Nanobody substitutions against a cytochrome b5 domain protein

The target is a protein from Triparma laevis that contains a cytochrome b5 heme-binding domain. The site considered here combines helical and loop residues from its amino-terminal stretch and central region.

Target sequence: MQLDTLVLGFGLMDWNRLKQSSKDLPQLRGTGLKNYTLEEVRNHKSLHDCWIVLRGVVYNVSAYLAYHPGGSRIIEKFAGEECTEEFDKYHQWVNIEGLVGVLKVGFIAKK

The binder is a 124-residue nanobody with three recognition loops, CDR1, CDR2 and CDR3.

Starting sequence: QVQLVESGGGSVQAGGSLRLSCAASGSVLKNYPLAWFRQAPGKGREGVAVIVGIIRYVDAVKGRFTISQDNAKNTLYLQMNSLKPEDTAMYYCAADSDVGPGFVFSASQPGWYWGQGTQVTVSS

Predicted structure:
Amino acid sequence: MQLDTLVLGFGLMDWNRLKQSSKDLPQLRGTGLKNYTLEEVRNHKSLHDCWIVLRGVVYNVSAYLAYHPGGSRIIEKFAGEECTEEFDKYHQWVNIEGLVGVLKVGFIAKK
Amino acid sequence: QVQLVESGGGSVQAGGSLRLSCAASGSVLKNYPLAWFRQAPGKGREGVAVIVGIIRYVDAVKGRFTISQDNAKNTLYLQMNSLKPEDTAMYYCAADSDVGPGFVFSASQPGWYWGQGTQVTVSS
């Protein structure tokens, strides 16, 4: 029975469940991982098409936004940007591969 | 300013379908969390579906309702199939809320901009 007041869960358990049950969270649509310039990444700075760069790896973090402990707006600030330094200020002990590894879309090209 | 205008409500028999539309101002569809809520007679306003980078549905509508957006037309949609009398409600388009872990998808969360609502009535 669905309770009338139930709301959609956005906790860590819900994120882990989503990662295990979903086929294409980064929306690659069969293209595979690619190399991108920072200029190309900057084209992906809307809330629903939100890419960030961490340690040379490009992630489409759109699917993760609702599950972020600090809320979706703080990640939105880094949409389309290199954010390694800002990430490390707040997330020194976060296993990034475990958290968002499934969201990889590619790597930063050297030029 | 966020402006949202719903349309497409009406009366249908159980098992029928309706498509709701929500015309939105400016760049709302690209930059805002987007949702449909509903309020049945005598009940609080409850979430139905939400887009924040990914689409999620409440269990009561999974497999029957589809939220989508057309950014070129600045329109959010709710396709409602296999309608039941329990789906009878005023349906509201909503935009903008800080949705994250520890929050619930709830009308009481501050920051939602609301449309005026469109009535859906499903008869047996």
């Amino acid at each position: 029975m669905q309770l009338d007041t139930l709301v959609l869960g956005f906790g860590l358990m819900d994120w882990n469940r989503l990662k295990q049950s979903s086929k294409d969270l980064p929306q690659l649509r069969g293209t595979g991982l690619k190399n991108y310039t920072l200029e190309e990444v900057r084209n992906h700075k809307s809330l629903h098409d939100c890419w960030i760069v961490l340690r040379g790896v490009v992630y489409n973090v759109s699917a993760y936004l609702a599950y972020h402990p600090g809320g979706s707006r703080i990640i939105e600030k880094f949409a389309g940007e290199e954010c390694t330094e800002e990430f490390d200020k707040y997330h020194q002990w976060v296993n990034i591969e475990g958290l968002v590894g499934v969201l990889k879309v590619g790597f930063i090209a050297k030029k | 300013q966020v402006q949202l205008v719903e349309s497409g409500g009406g009366s249908v028999q159980a098992g029928g379908s309706l498509r709701l539309s929500c015309a939105a101002s400016g760049s709302v569809l690209k930059n805002y969390p987007l949702a449909w809520f509903r309020q049945a007679p005598g009940k609080g306003r409850e979430g139905v579906a939400v887009i924040v980078g990914i689409i999620r549905y409440v269990d009561a509508v999974k497999g029957r309702f589809t939220i989508s957006q057309d950014n070129a037309k600045n329109t959010l949609y709710l396709q409602m199939n296999s309608l039941k009398p329990e789906d009878t409600a005023m349906y509201y388009c909503a935009a903008d809320s800080d949705v994250g872990p520890g929050f619930v998808f709830s009308a009481s969360q501050p920051g939602w901009y609301w449309g005026q609502g469109t009535q859906v009535t499903v008869s047996s």

Numbering runs sequentially along each chain and follows no antibody scheme. All structures and binding outcomes below are computed predictions, not measurements.

Initially, CDR1 lies against target L47, H48 and R73, CDR2 spans target L8, L18, H48, A63, A66 and Y67, and CDR3 reaches target L8 and A66. Each trial modifies the best binder so far, called the reference.

Trial 1 combines V52A and R56K in CDR2. V52 rests against target A66, while R56 lies against target L8 and hydrogen bonds to target Y67. When these substitutions are introduced, the predicted complex is much weaker. No reliable binding arrangement emerges. Alanine offers less nonpolar surface and lysine lacks arginine's flat guanidinium group, so either could be responsible.

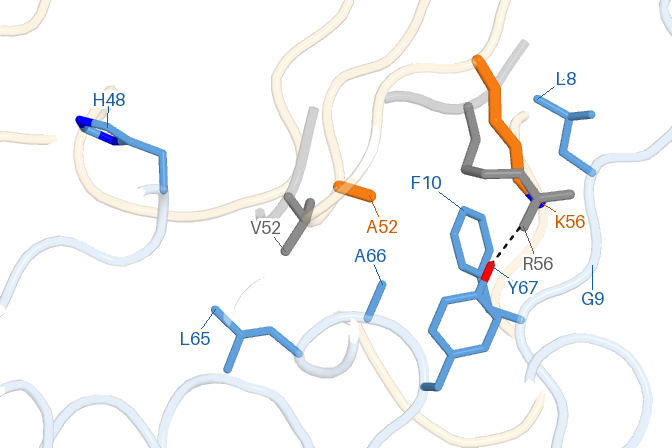
V52A and R56K near target L8, A66 and Y67, with old side chains gray, new ones orange and target residues blue. Dashes in these pictures mark polar contacts in a single prediction; the text follows the consensus of the predictions, so the two can differ.

Trial 2 pairs R56K with G102K, at a CDR3 glycine that makes no lasting target contact. The predicted outcome is a large loss of binding, and the binder again cannot be placed with confidence. The shared R56K suggests that positive charge alone cannot replace arginine, although it is never tested by itself.

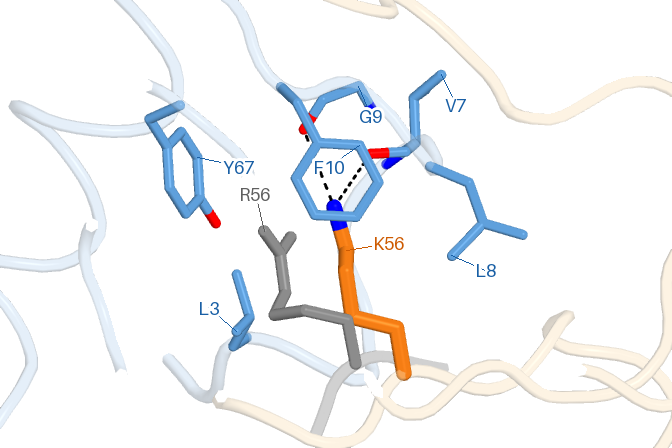
R56K beside target L8, F10 and Y67.

Trial 3 introduces L34Y, P101A and G102L. L34 grazes target H48, P101 grazes target P69, and G102 has no regular partner. In comparison to the reference, this binder shows a large loss of predicted affinity. Its position is uncertain. Proline restricts a backbone and glycine permits unusual turns, so replacing both may reshape CDR3.

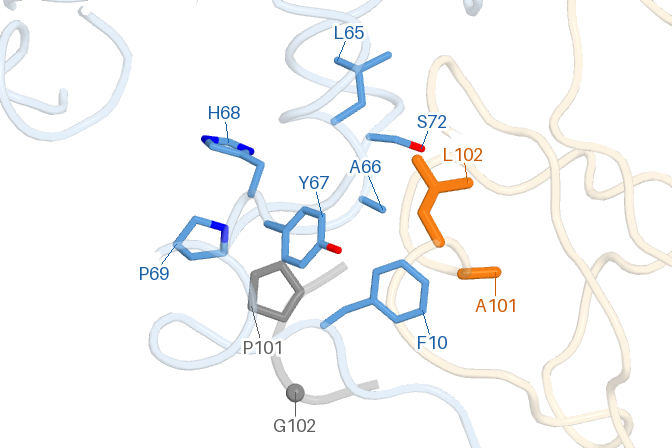
P101A and G102L, overlaid on the reference pose, near target A66, Y67 and P69.

Trial 4 makes Y32R, L34S and G53S. Y32 and G53 form backbone hydrogen bonds to target H48, which L34 lightly touches. The combination is predicted to be strongly unfavorable and yields no dependable pose. All three positions border the same histidine, and their effects cannot be separated.

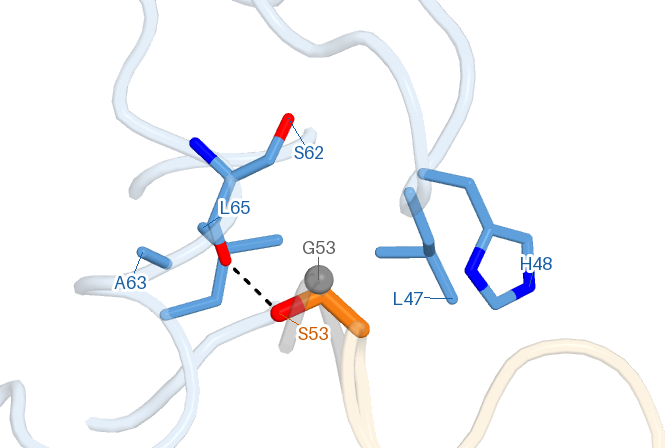
G53S beside target L47, H48 and S62.

Trial 5 tests L29I, D59M and P101R. L29 makes a backbone hydrogen bond to target H48, D59 has no steady contact, and P101 skims target P69. Relative to the reference, the variant probably binds far worse. With the pose unresolved, the cause is unclear, though a long, charged arginine may be a poor substitute for a compact proline.

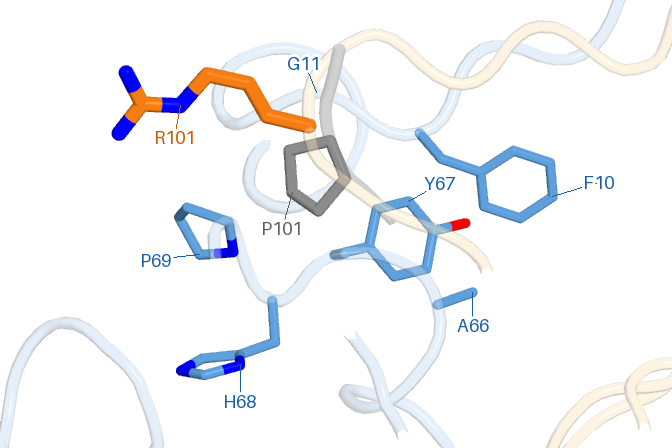
P101R near target Y67, H68 and P69.

Trial 6 combines D59E, D98W and V99P. D59 has no consistent partner, D98 brushes target S72 and R73, and V99 rests against target A66. This binder is expected to bind less avidly than the reference, and its placement is uncertain. Tryptophan adds bulk and proline removes a backbone hydrogen bond donor, either of which could disturb CDR3.

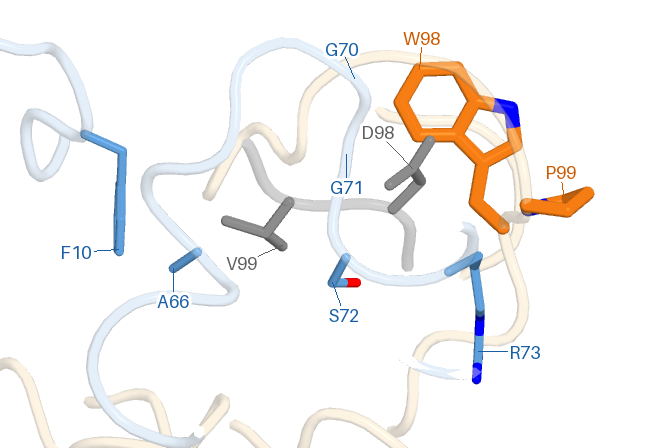
D98W and V99P, overlaid on the reference pose, near target A66, S72 and R73.

Trial 7 introduces Y57F, at a residue that grazes target L8, and V99I, at the contact with target A66. With these substitutions, the modelled complex is tighter. F57 remains marginal, but I99 touches both target A66 and S72 and makes backbone hydrogen bonds with the serine. The pose shifts: binder V50, G53 and R56 gain contacts with target F10, Q27 and L18, respectively, while binder I51 loosens from target H48. Isoleucine's extra carbon plausibly improves the fit, though Y57F may contribute. This variant becomes the reference.

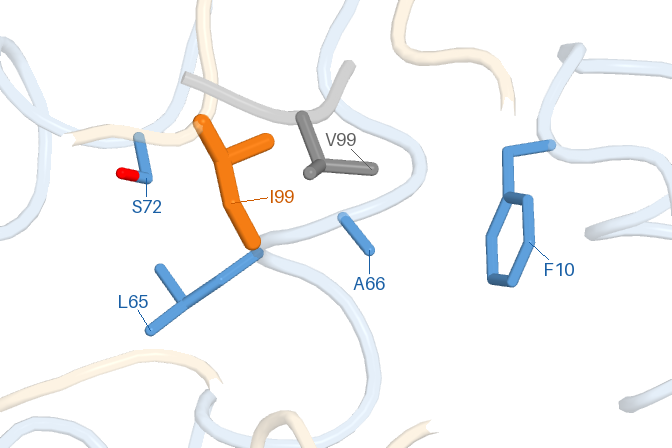
V99I beside target L65, A66 and S72.

Trial 8 makes V104T and F105L. V104 has no steady contact, whereas F105 lies against target L8 and F10. The computed outcome is a loss of binding. T104 only grazes target F10, and L105 keeps L8 but loses F10. Leucine may be too small to bridge both hydrophobic side chains.

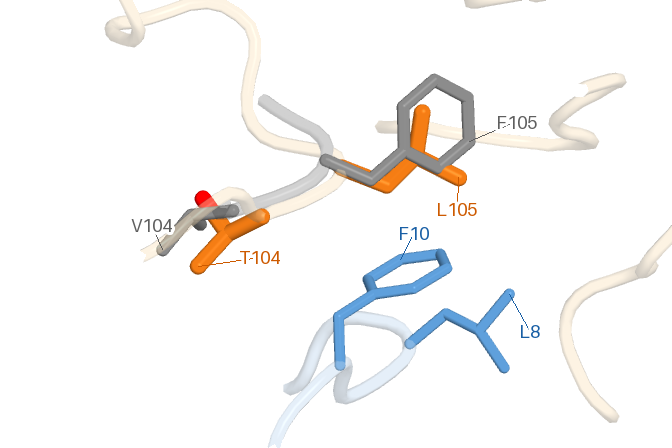
V104T and F105L near target L8 and F10.

Trial 9 tests I51W, G53F and F105S. I51 skims target H48, G53 hydrogen bonds through its backbone to target Q27 and H48, and F105 spans target L8 and F10. Compared with the reference, predicted affinity falls sharply, and no credible pose is found. Two large rings may crowd CDR2, while serine removes hydrophobic surface from CDR3.

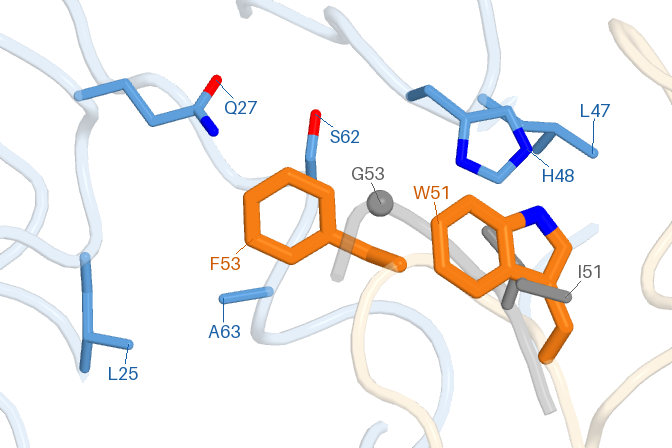
I51W and G53F near target Q27, H48 and S62.

Trial 10 combines Y32R, F57Y and G100P. Y32 has a backbone hydrogen bond to target H48, while F57 and G100 lightly touch target L8 and G71, respectively. The set is predicted to be favorable. R32 merely grazes target L47 and H48, and the other two contacts stay light. Binder N31 gains contact with target S46 and a hydrogen bond to the backbone of target L47, and binder V52 reaches target F10. Binder K30, V50 and G53 lose contacts with target S46, F10 and Q27, respectively.

Proline may stiffen CDR3 in a useful shape, but no substitution can be credited alone. Y32R also appeared in trial 4, showing that a losing combination can contain a tolerable change. This variant becomes the reference, with tyrosine restored at 57.

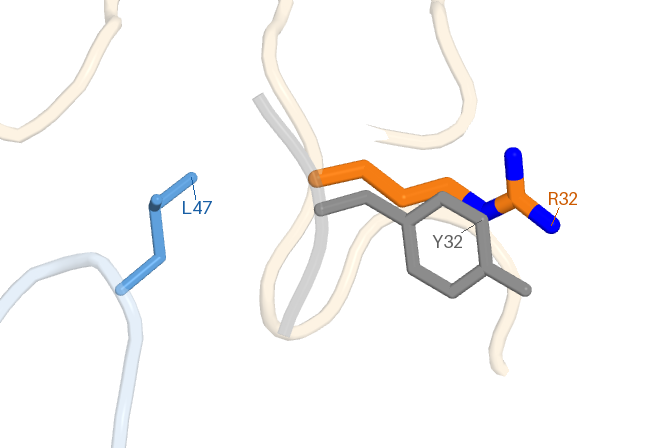
Y32R beside target L47.

Trial 11 makes R56S and Y57F. R56 now lies across target L8 and F10, and Y57 grazes L8. Relative to the reference, this variant probably binds much worse. S56 only brushes target L8, F10 and Y67, F57 stays peripheral, and binder N31 loses its hydrogen bond to target L47. Since F57 was tolerated earlier, the likelier cause is the loss of arginine's reach and flat contact surface.

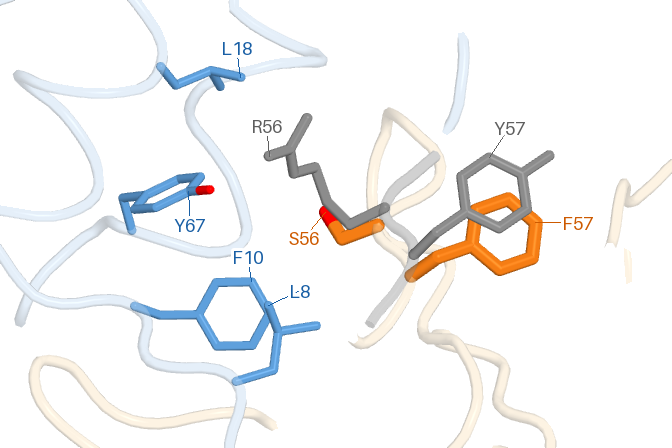
R56S and Y57F near target L8, F10 and Y67.

Trial 12 introduces N31D and G53Q. N31 contacts target S46 and L47, hydrogen bonding to the latter's backbone, and G53 makes a backbone hydrogen bond to target H48. The variant is expected to bind far less avidly than the reference. Its pose is unresolved. Aspartate lacks asparagine's side-chain hydrogen bond donor, and glutamine may not fit the space occupied by glycine.

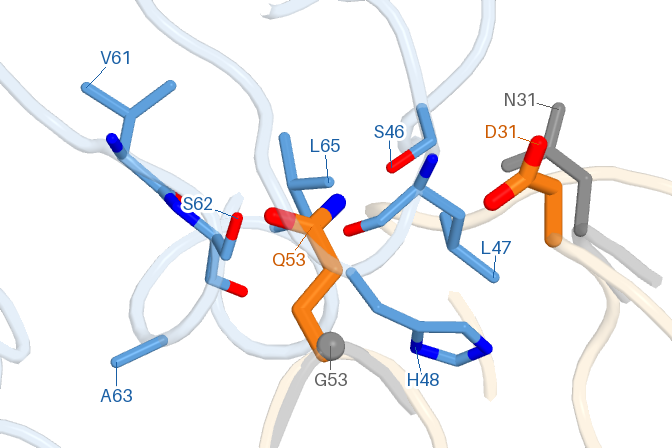
N31D and G53Q, overlaid on the reference pose, near target S46, L47 and H48.

Trial 13 combines R56M, I99T and F103L. R56 covers target L8 and F10, and F103 also meets F10. I99 sits among target L47, L65, A66 and S72, with backbone hydrogen bonds to the serine. When all three are replaced, the predicted complex is much weaker and has no well-defined arrangement. Each replacement is smaller, so several contacts may weaken together.

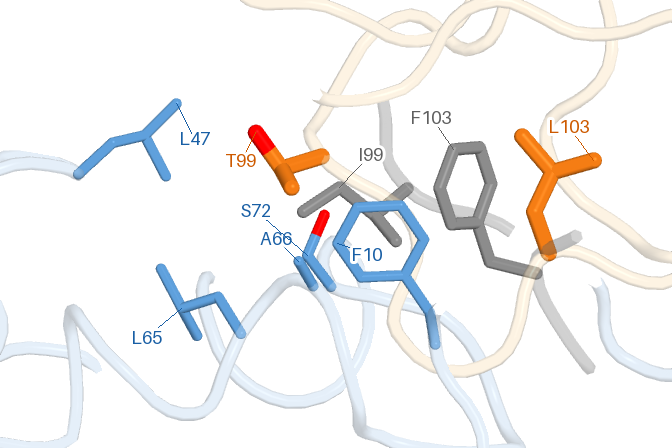
I99T and F103L near target F10, L65 and A66.

Trial 14 tests L29F, D96K and V104T. L29 and D96 have no steady contact in the reference, while V104 touches target V7. The predicted outcome is a gain in binding. None of the new residues contacts the target consistently. Binder I54 also loses target L18, and binder I99 loses one hydrogen bond to target S72, so the contacts do not explain the gain. The tolerance of V104T here does point toward F105L as the problem in trial 8. This variant becomes the reference.

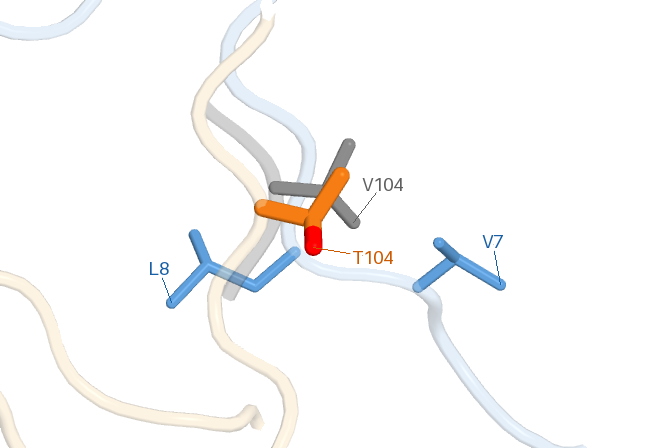
V104T near target V7 and L8.

Trial 15 makes Y57E, P100Q and P101L. Y57 grazes target L8, P100 grazes target G71, and P101 rests against target G70 and G71. In comparison to the reference, the binder shows a large drop in modelled affinity. E57 and Q100 remain marginal, and L101 only skims G71. Binder K30 regains target S46, but binder N31 and I99 lose packing against target L47, and binder F103 loses target A66. Removing both prolines may loosen CDR3, with effects across the interface.

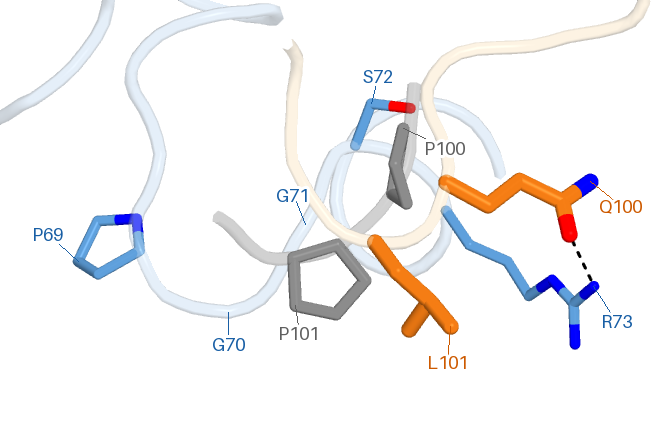
P100Q and P101L near target P69, G70 and G71.

Trial 16 pairs N31H with F103Y. N31 holds target S46 and L47, and F103 lies against target F10 and A66. The pair is predicted to be highly unfavorable, with no trustworthy pose. Histidine may not reproduce asparagine's hydrogen bond geometry, or tyrosine's hydroxyl may suit the nonpolar surroundings poorly.

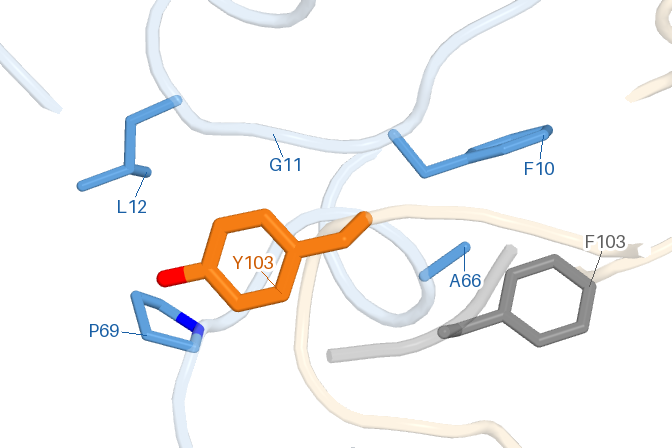
F103Y, overlaid on the reference pose, near target F10 and A66.

Trial 17 introduces I54V and I99S. I54 touches target A63, and I99 nestles among target L47, L65, A66 and S72. Relative to the reference, this variant probably binds far worse. V54 keeps its contact. S99 makes backbone hydrogen bonds with target S72 but loses all of isoleucine's packing, while binder F103 loses target A66 and binder F105 loses target F10. Hydrogen bonds apparently cannot replace the hydrophobic side chain at 99.

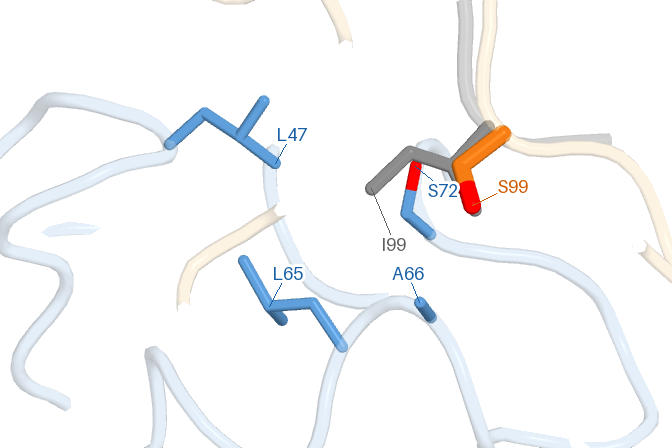
I99S beside target L47, L65, A66 and S72.

Trial 18 combines P101M, F103W and F105T. P101 meets target G70 and G71, F103 meets target F10 and A66, and F105 meets target L8 and F10. This binder is expected to bind much less avidly than the reference. M101 moves to target P69, W103 keeps both partners and hydrogen bonds to the backbone of target A66, and T105 loses target F10 while adding hydrogen bonds to target L8. Binder R56 and V58 gain contacts with target G9 and L8, respectively, but binder N31 loses target S46 and binder I99 loses target L65. The added hydrogen bonds seem not to compensate for the disturbed packing.

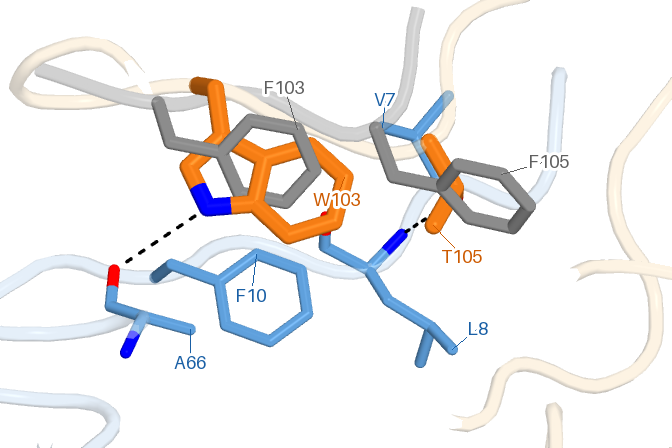
F103W and F105T near target L8, F10 and A66.

Trial 19 tests G53N, Y57F and P101A. G53 lightly touches target Q27, L47, H48, S62 and A63, Y57 grazes target L8, and P101 rests against target G70 and G71. With these substitutions, the predicted complex is much weaker. N53 presses against target H48 and S62 and hydrogen bonds to the backbones of target L47 and S62. F57 stays marginal and A101 keeps only G70. Binder I54 regains target L18, and binder I99 regains a hydrogen bond to target S72 but loses target L47. Asparagine may displace neighboring contacts, or the missing proline may alter CDR3.

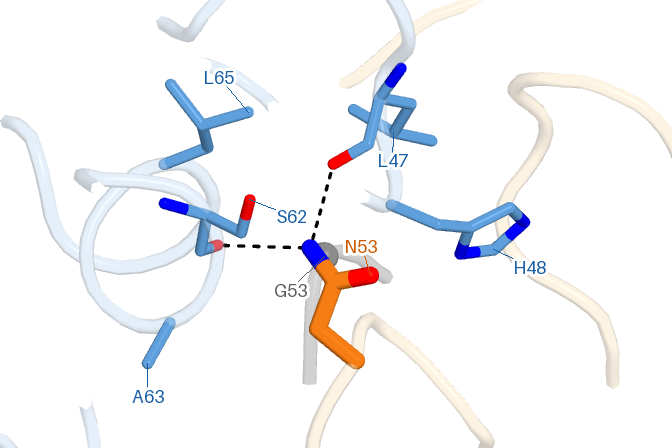
G53N near target L47, H48 and S62.

The best design is therefore the trial 14 variant, which differs from the start by L29F, Y32R, D96K, V99I, G100P and V104T. It is predicted to bind far better than the starting nanobody, although confidence in its modelled interface is only moderate.

Final sequence: QVQLVESGGGSVQAGGSLRLSCAASGSVFKNRPLAWFRQAPGKGREGVAVIVGIIRYVDAVKGRFTISQDNAKNTLYLQMNSLKPEDTAMYYCAAKSDIPPGFTFSASQPGWYWGQGTQVTVSS

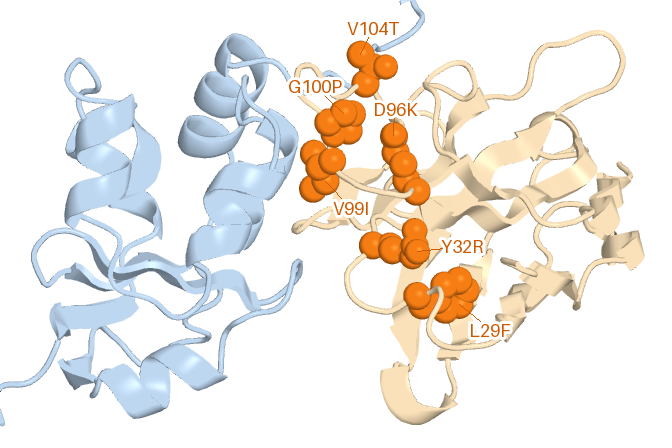
The final complex, with the target pale blue, the binder pale orange and side chains that differ from the start shown as orange spheres.

Against this target, the predictions favor close hydrophobic packing supported by a few hydrogen bonds. Binder position 99 suits isoleucine, which fits among target L47, L65, A66 and S72 while its backbone bonds to the serine. Phenylalanines at binder positions 103 and 105, together with V52, cover target L8, F10 and A66. Binder position 56 suits arginine, which lies across target L8 and F10 and hydrogen bonds to target Y67. Asparagine at binder position 31 engages target S46 and the L47 backbone, and proline at 101 fits against target G70 and G71. Binder P33, I54 and D59 complete the interface at target L47, A63 and L6, respectively.

The predictions disfavor shrinking the side chains at 56, 99 and 105, replacing N31, P101 or F103, and adding a side chain at G53. Because every trial changes several residues, these preferences are inferred from recurring patterns. They also caution against trading a well-fitted hydrophobic contact for extra hydrogen bonds.